Editing a minibinder against acyl carrier protein

The target is acyl carrier protein from Flavobacteriaceae.

Target sequence: MKDKIAQFIIEHLANETLATIDGNEDLLGNGIIDSLGMMQLINYIENEAGIQIPPQDMVLENFMTIENMMAYITSSKEHKTRPQ

Starting binder sequence: SEEESSEASEERLRRKILRYMEKMEEFVAMYVRRSIEELEEEGEEVSEEEIEEIIEEGREIAERSLRRKVRALLRQ

Computed backbone of the complex, before any changes:
Amino acid sequence: MKDKIAQFIIEHLANETLATIDGNEDLLGNGIIDSLGMMQLINYIENEAGIQIPPQDMVLENFMTIENMMAYITSSKEHKTRPQ
Amino acid sequence: SEEESSEASEERLRRKILRYMEKMEEFVAMYVRRSIEELEEEGEEVSEEEIEEIIEEGREIAERSLRRKVRALLRQ
Repeated sequence: MKDKIAQFIIEHLANETLATIDGNEDLLGNGIIDSLGMMQLINYIENEAGIQIPPQDMVLENFMTIENMMAYITSSKEHKTRPQ
Repeated sequence: SEEESSEASEERLRRKILRYMEKMEEFVAMYVRRSIEELEEEGEEVSEEEIEEIIEEGREIAERSLRRKVRALLRQ
């Protein structure tokens, strides 16, 4: 899932050729994803992960880095099996 | 160079904050749109007063997130 998000950003949202994206790269603060790219990215994540992101979760902290996105997706699905 | 690295660092921070502010506006717009759609799917009529409340809620959420991030950046 992490690799799919990175590939989608590389192919569709980044304005330069990138081979990889570091999971802690600040995609929003460093201008990797421009202003219209957030809606496309959120739609991609919803479809690929099979989740619906509620309005209150559409905040900078959840989508700043790929690691933040993965933590959000995992938390959104956390209630499926494993107690911690 | 060395004598300009502090100014360059501050300018990068300023640009980063401005990009966050632009993204905040995009997140507020998405919050408002999705919130109204949820109410309409439930069969509710959305009044102008409710729209104003939704806008204020979206701004509050986005501003708190931005304020936390900016404070963390400034503390270093």

Every structure and every effect on binding described here is a computer prediction rather than a measurement.

1. Problem: The starting design is the first reference. Its R34, on helix 1, forms a salt bridge with target E46, hydrogen-bonds to N43 and the I53 backbone, and rests against P55 and M58. What does R34->V do? Solution: The variant ranks far worse and cannot be placed reliably on the target. Valine is short and uncharged, so it probably can neither reach nor pair with target E46.

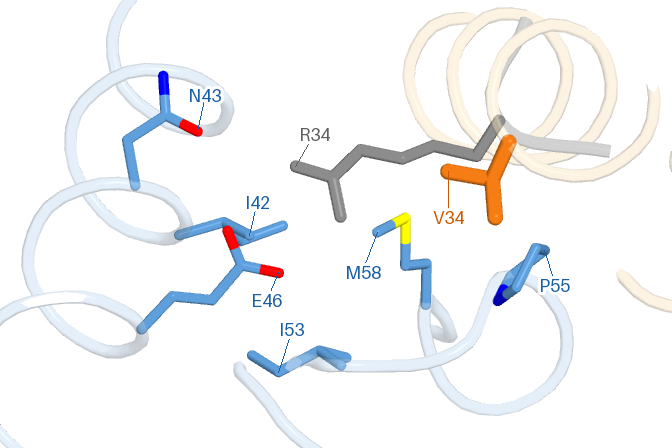
R34->V, with the old side chain in gray, the new one in orange, and target residues including N43, E46 and P55 in blue. Each close-up shows one of several predicted models, with close polar atoms joined by dashes; some don't hold up in repeat predictions, and the text doesn't count them.

2. Problem: Binder Y20 hydrogen-bonds to target D26 and lies against L28, G29 and M64. On helix 2, binder S65 grazes target V59, L60 and E61, while binder R68 pairs with that glutamate. How does Y20->E + S65->P + R68->Q fare? Solution: It comes out far behind in the prediction, with no dependable binding geometry. An acid beside target D26, a proline within a helix and a lost salt bridge are all plausible causes, which this round cannot separate.

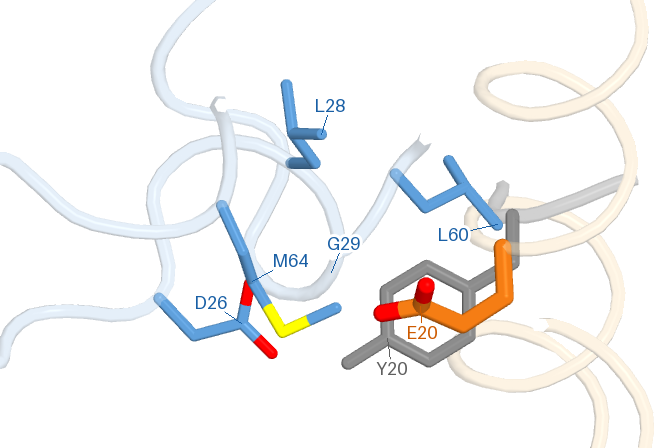
Y20->E beside target D26, L28, G29 and M64.

3. Problem: Binder R34 still bridges to target E46 and contacts N43, I53, P55 and M58. What follows from R34->K? Solution: The modelled interaction gets stronger, and this design becomes the reference. Lysine keeps the salt bridge and the contacts with target P55 and M58, though not the hydrogen bonds. Elsewhere, binder E26 gains a hydrogen bond to the target M39 backbone, and binder I61 eases away from target Q56. Together with round 1, this suggests that a positive charge on a long side chain is what matters here.

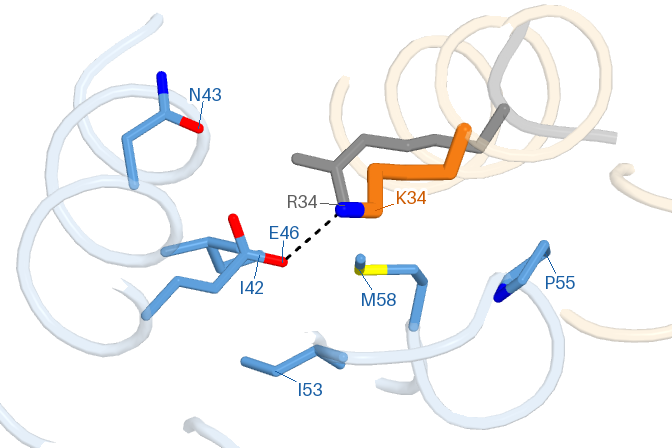
R34->K among target N43, E46, P55 and M58.

4. Problem: Binder M30, on helix 1, sits against the nonpolar target residues M39, I42 and M58. What is the effect of M30->L? Solution: The design ranks about the same, so the reference stays. Leucine keeps those neighbors and adds target M38, while binder E26 loses a hydrogen bond to the target L36 backbone. The patch appears to accept either hydrophobic side chain.

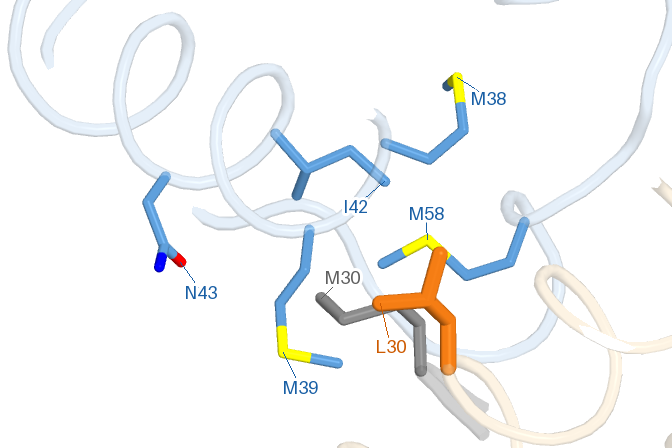
M30->L facing target M38, M39, I42 and M58.

5. Problem: Binder S35, on helix 1, only brushes target P55. What happens with S35->A? Solution: The edit is predicted to destabilize the complex greatly, leaving the binder's position uncertain. Only a hydroxyl group is removed, and the contacts with the target do not explain the result.

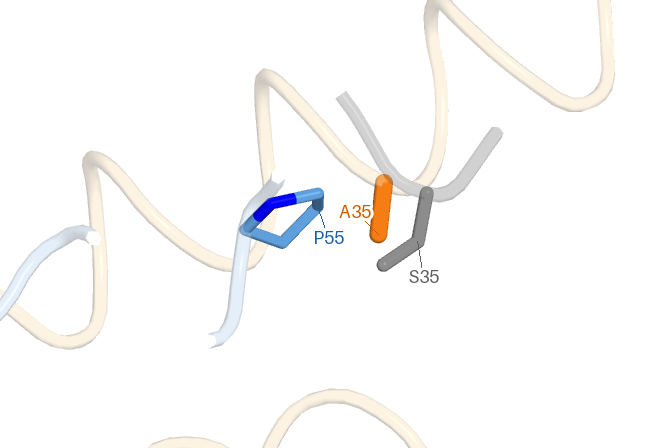
Binder S35->A near target P55.

6. Problem: Binder F27, on helix 1, nestles among target L28, M38, M58, V59, L60 and F63. How does F27->L compare? Solution: It ranks far worse, and no trustworthy complex emerges. Leucine is hydrophobic too, but with the rest of the binder as it stands, it may cover too little of this broad nonpolar surface.

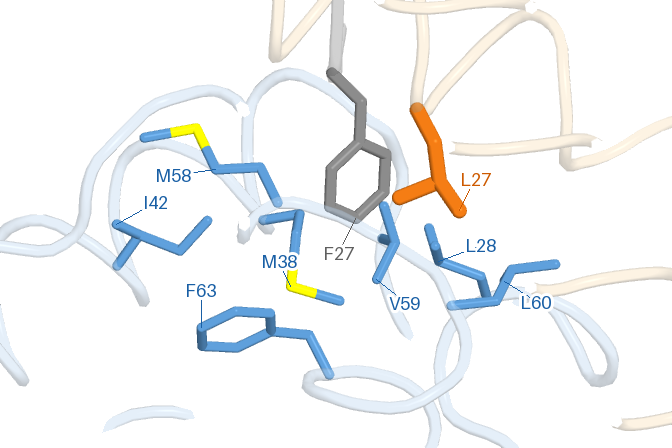
F27->L amid target L28, M38, M58, L60 and F63.

7. Problem: Binder F27 occupies the same hydrophobic site, including target M58, V59 and L60. What does F27->S bring? Solution: The modelled interaction gets much weaker, with no settled placement. A small polar side chain probably leaves a gap and offers little to these nonpolar neighbors.

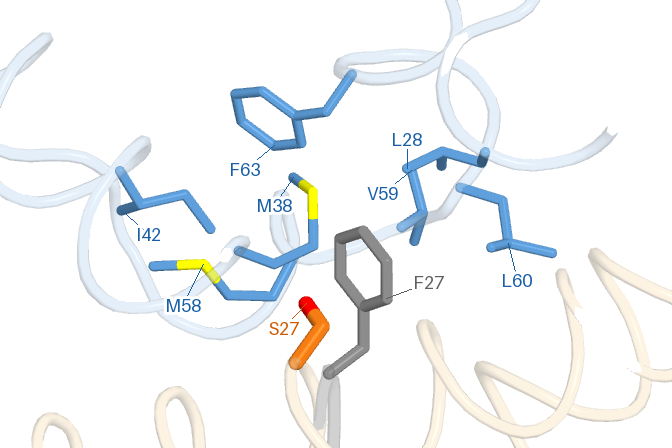
F27->S with target M38, M58, V59, L60 and F63.

8. Problem: Binder K69, on helix 2, leans on target M64. Where does K69->T land? Solution: It comes out ahead in the prediction and is carried forward. Threonine still touches target M64. Binder M30 shifts from target M58 to M38, binder Y20 loses touch with target L60, and binder K23 gives up its hydrogen bond to the target I33 backbone. Lysine has no salt bridge to the target here, so a compact, uncharged residue may suit the neighboring methionine better.

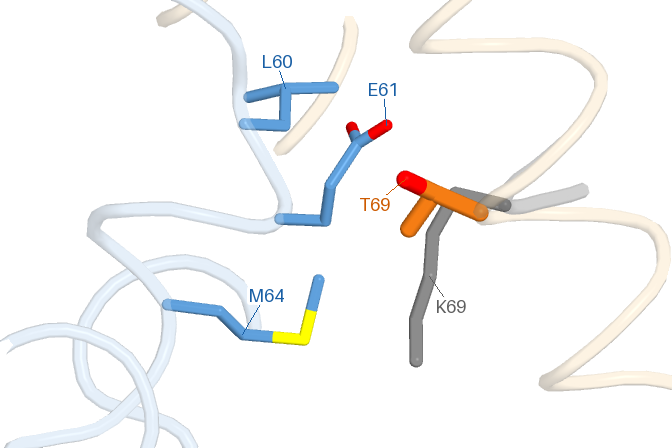
K69->T beside target L60, E61 and M64.

9. Problem: Binder K16, on helix 1, forms a salt bridge with target D26 and touches G29. What does K16->L do? Solution: The edit is expected to reduce affinity sharply, and the docking becomes unreliable. Leucine cannot complement the aspartate's charge, which suggests that this salt bridge is an important anchor.

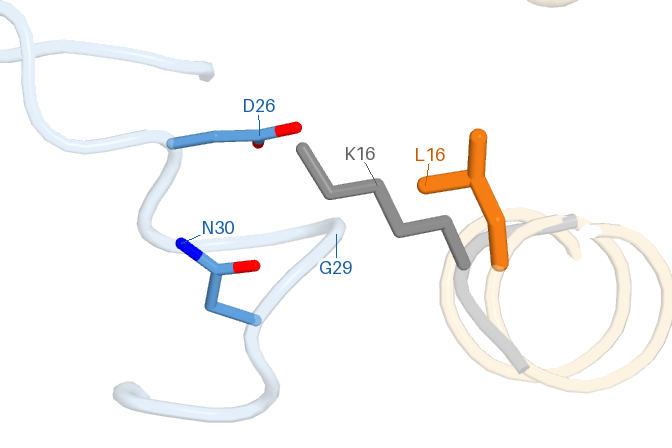
K16->L near target D26, G29 and N30.

10. Problem: In the current reference, binder S65 contacts target V59 and hydrogen-bonds to E61 and the L60 backbone. How does S65->A fare? Solution: The variant ranks far worse and lacks a well-defined bound arrangement. Alanine is similar in size but has no hydroxyl, so the lost hydrogen bonds are the likely cause.

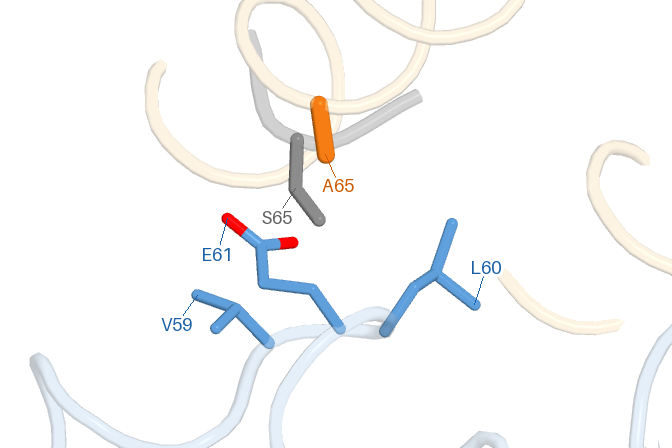
S65->A against target V59, L60 and E61.

11. Problem: Binder L13, on helix 1, has no lasting target contact, and binder I61, on helix 2, skims target Q56 and V59. Binder F27 meets target L28, M38, M58, V59, L60 and F63. What comes of L13->K + F27->L + I61->V? Solution: The combination is predicted to stabilize the complex and becomes the reference. Binder L27 keeps target M58, V59, L60 and F63, while binder V61 stays marginal and K13 makes no regular contact. Binder K23 regains the target I33 backbone, binder M30 returns from target M38 to M58, and binder T69 reaches target L60. Since F27->L alone falls far behind in round 6, its effect seems to depend on context, perhaps the companion edits or the earlier K69->T.

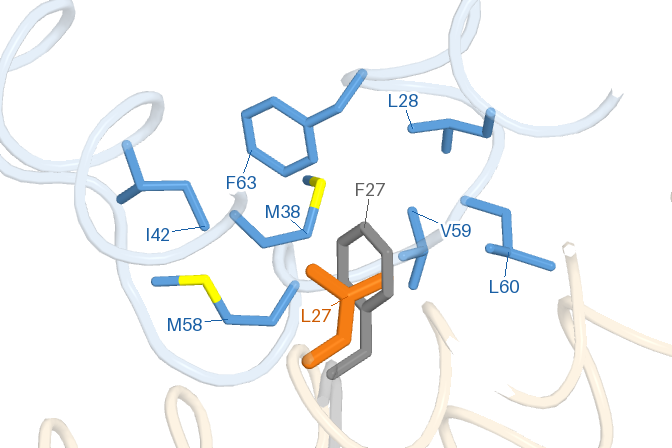
F27->L with target M58, V59, L60 and F63.

12. Problem: Binder Y20, on helix 1, hydrogen-bonds to target D26 and spreads across L28, G29, L60 and M64. What is the effect of Y20->R? Solution: The design falls far behind in the prediction, with its placement unresolved. Arginine could in principle pair with the aspartate, but it probably cannot replace an aromatic ring against the nonpolar residues.

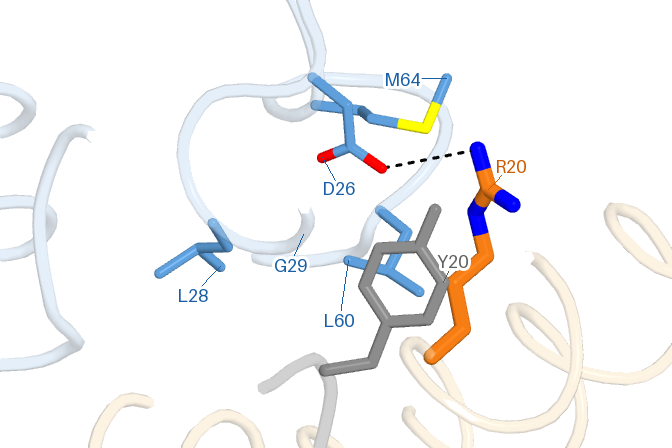
Y20->R among target D26, L28, L60 and M64.

13. Problem: Binder M30 contacts target M39, I42 and M58, binder R33 on the same helix grazes target M39, and binder R68 pairs with target E61. How does M30->N + R33->F + R68->E rank? Solution: It ranks far worse and yields no convincing complex. Asparagine puts a polar group on a hydrophobic patch, and glutamate may repel target E61, but no single edit can be blamed.

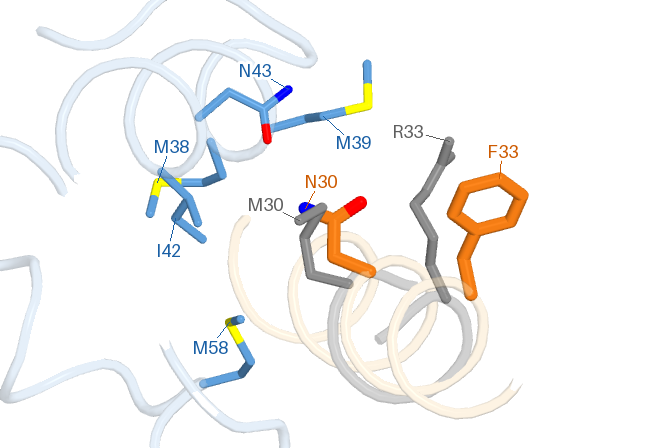
M30->N + R33->F near target M39, I42, N43 and M58.

14. Problem: Binder L27 touches target M58, V59, L60 and F63; binder K34 meets target E46, P55 and M58; and binder T69 rests on target L60 and M64. What happens when L27->F + K34->R + T69->K restores the starting residues? Solution: The modelled interaction gets weaker, and the reference stays. Phenylalanine regains target L28 and M38, and lysine keeps threonine's neighbors. Arginine settles along target Q52 to P55 without the E46 salt bridge, while binder K23 and E26 lose hydrogen bonds to the target backbone. These polar losses may outweigh the added packing, though the edits are not separated.

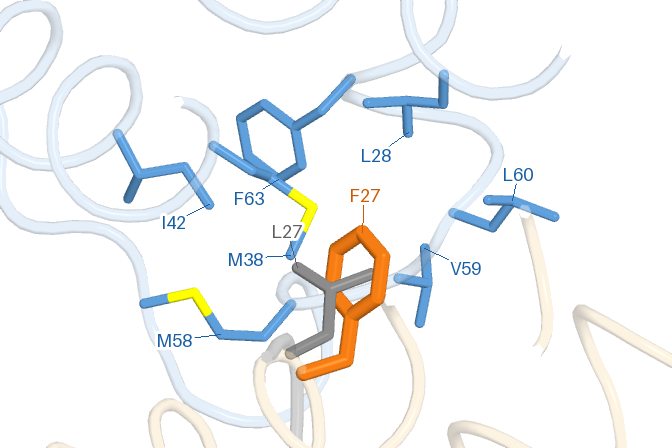
L27->F amid target L28, M38, M58, L60 and F63.

15. Problem: Binder E26, on helix 1, hydrogen-bonds to the backbone of target L36, G37 and M38. Binder L27 lies against target M58 to L60 and F63, binder Y31 against target P55, and binder V61 lightly against target Q56, M58 and V59. What does E26->D + L27->V + Y31->F + V61->D do? Solution: A large drop in affinity is expected, and no reliable arrangement appears. Shorter side chains at binder positions 26 and 27 may fall short of their partners, but the lost hydroxyl or the new charge could also contribute.

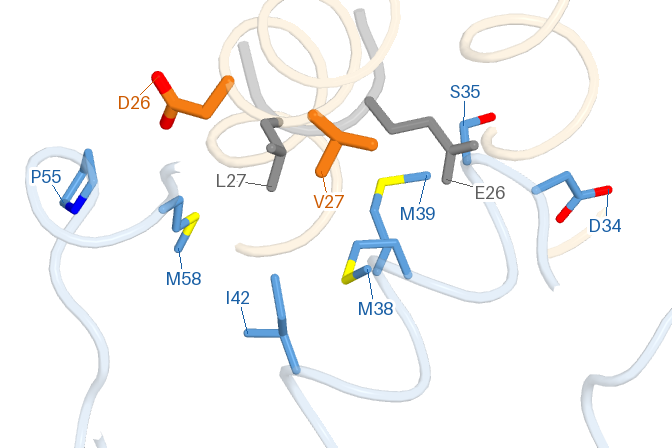
L27->V + E26->D near target S35, M38, M39 and M58.

16. Problem: Binder S65 sits against target V59 and hydrogen-bonds to E61 and the L60 backbone. How does S65->Y compare? Solution: It comes out far behind in the prediction, without a credible fit. Tyrosine has a hydroxyl, but its bulky ring probably holds that group in the wrong place. With round 10, this suggests that the position needs both small size and hydrogen bonding.

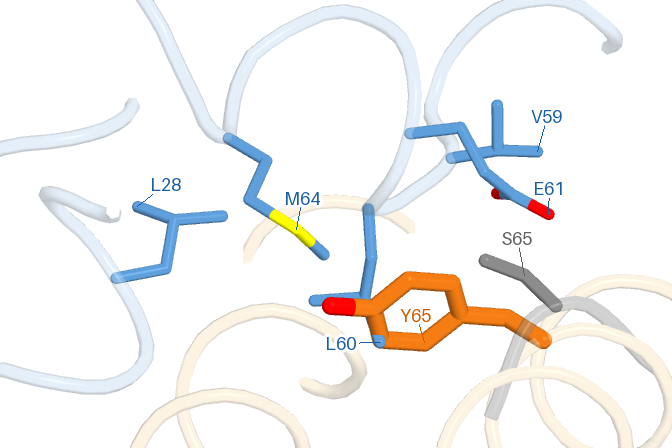
S65->Y beside target V59, L60, E61 and M64.

17. Problem: Binder K23, on helix 1, contacts target L28, I33 and M38 and hydrogen-bonds to the backbone of I33 and D34. Binder R33 brushes target M39, while binder K34 and R68 pair with target E46 and E61, respectively. What follows from K23->Q + R33->D + K34->M + R68->A? Solution: The set is predicted to destabilize the complex severely, leaving the binding mode undefined. Every edit removes a positive charge facing an acidic target. Lost attraction, including the salt bridges, is a likely shared cause.

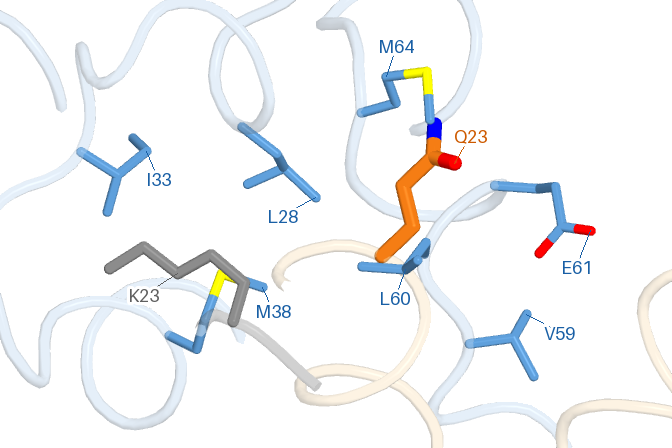
K23->Q near target L28, I33, M38 and L60.

18. Problem: Binder K23 hydrogen-bonds to the target backbone at I33 and D34, and binder E26 does so at target L36 to M38. Binder M30 touches target M39, I42 and M58, while binder R75, on helix 2, has no consistent target partner. Where does K23->I + E26->A + M30->L + R75->A land? Solution: It ranks better and becomes the reference. Isoleucine fits against target L28, D34, M38 and L60, binder A26 meets target S35 and M38, and leucine keeps methionine's neighbors. Binder A75 stays unengaged, binder E22 gains a backbone hydrogen bond with target S35, and binder L27 loses target F63. Nonpolar packing may more than repay the lost hydrogen bonds, but no edit can be credited individually, and M30->L alone is about neutral in round 4.

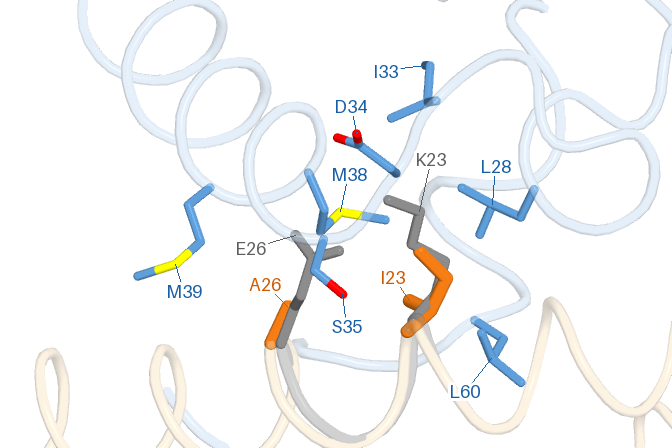
K23->I + E26->A with target L28, D34, S35, M38 and L60.

The best design overall comes from round 18 and ranks far better than the start, with a confidently predicted interface. It carries L13->K + K23->I + E26->A + F27->L + M30->L + R34->K + I61->V + K69->T + R75->A.

Final binder sequence: SEEESSEASEERKRRKILRYMEIMEALVALYVRKSIEELEEEGEEVSEEEIEEIIEEGREVAERSLRRTVRALLAQ

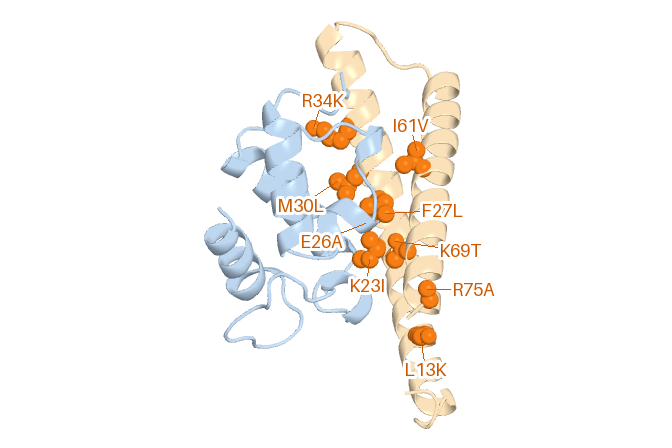
The final complex, with the target in pale blue, the binder in pale orange, and side chains that differ from the start as orange spheres.

Against this target, the predictions favor a hydrophobic stripe along binder helix 1. Binder Y20 supplies a ring for target L28, L60 and M64 and a hydrogen bond to D26. Binder I23, A26, L27 and L30 extend the stripe over target M38, M39, I42 and M58 to L60. Binder position 30 accepts methionine or leucine, whereas leucine at 27 depends on context, and I23 and A26 are supported only as part of a group.

Around this stripe, the predictions favor positive residues opposite the target's acids: binder K16 with target D26, binder K34 with target E46 and, less certainly because it is never edited alone, binder R68 with target E61. On binder helix 2, they favor a small, hydrogen-bonding serine at 65 and threonine over lysine at 69.

The predictions argue against removing those salt bridges, placing a charge at binder position 20, putting small polar residues in the hydrophobic stripe, or replacing binder S65 with something bulky or nonpolar. They also favor keeping binder S35, although its faint contact with the target does not reveal why.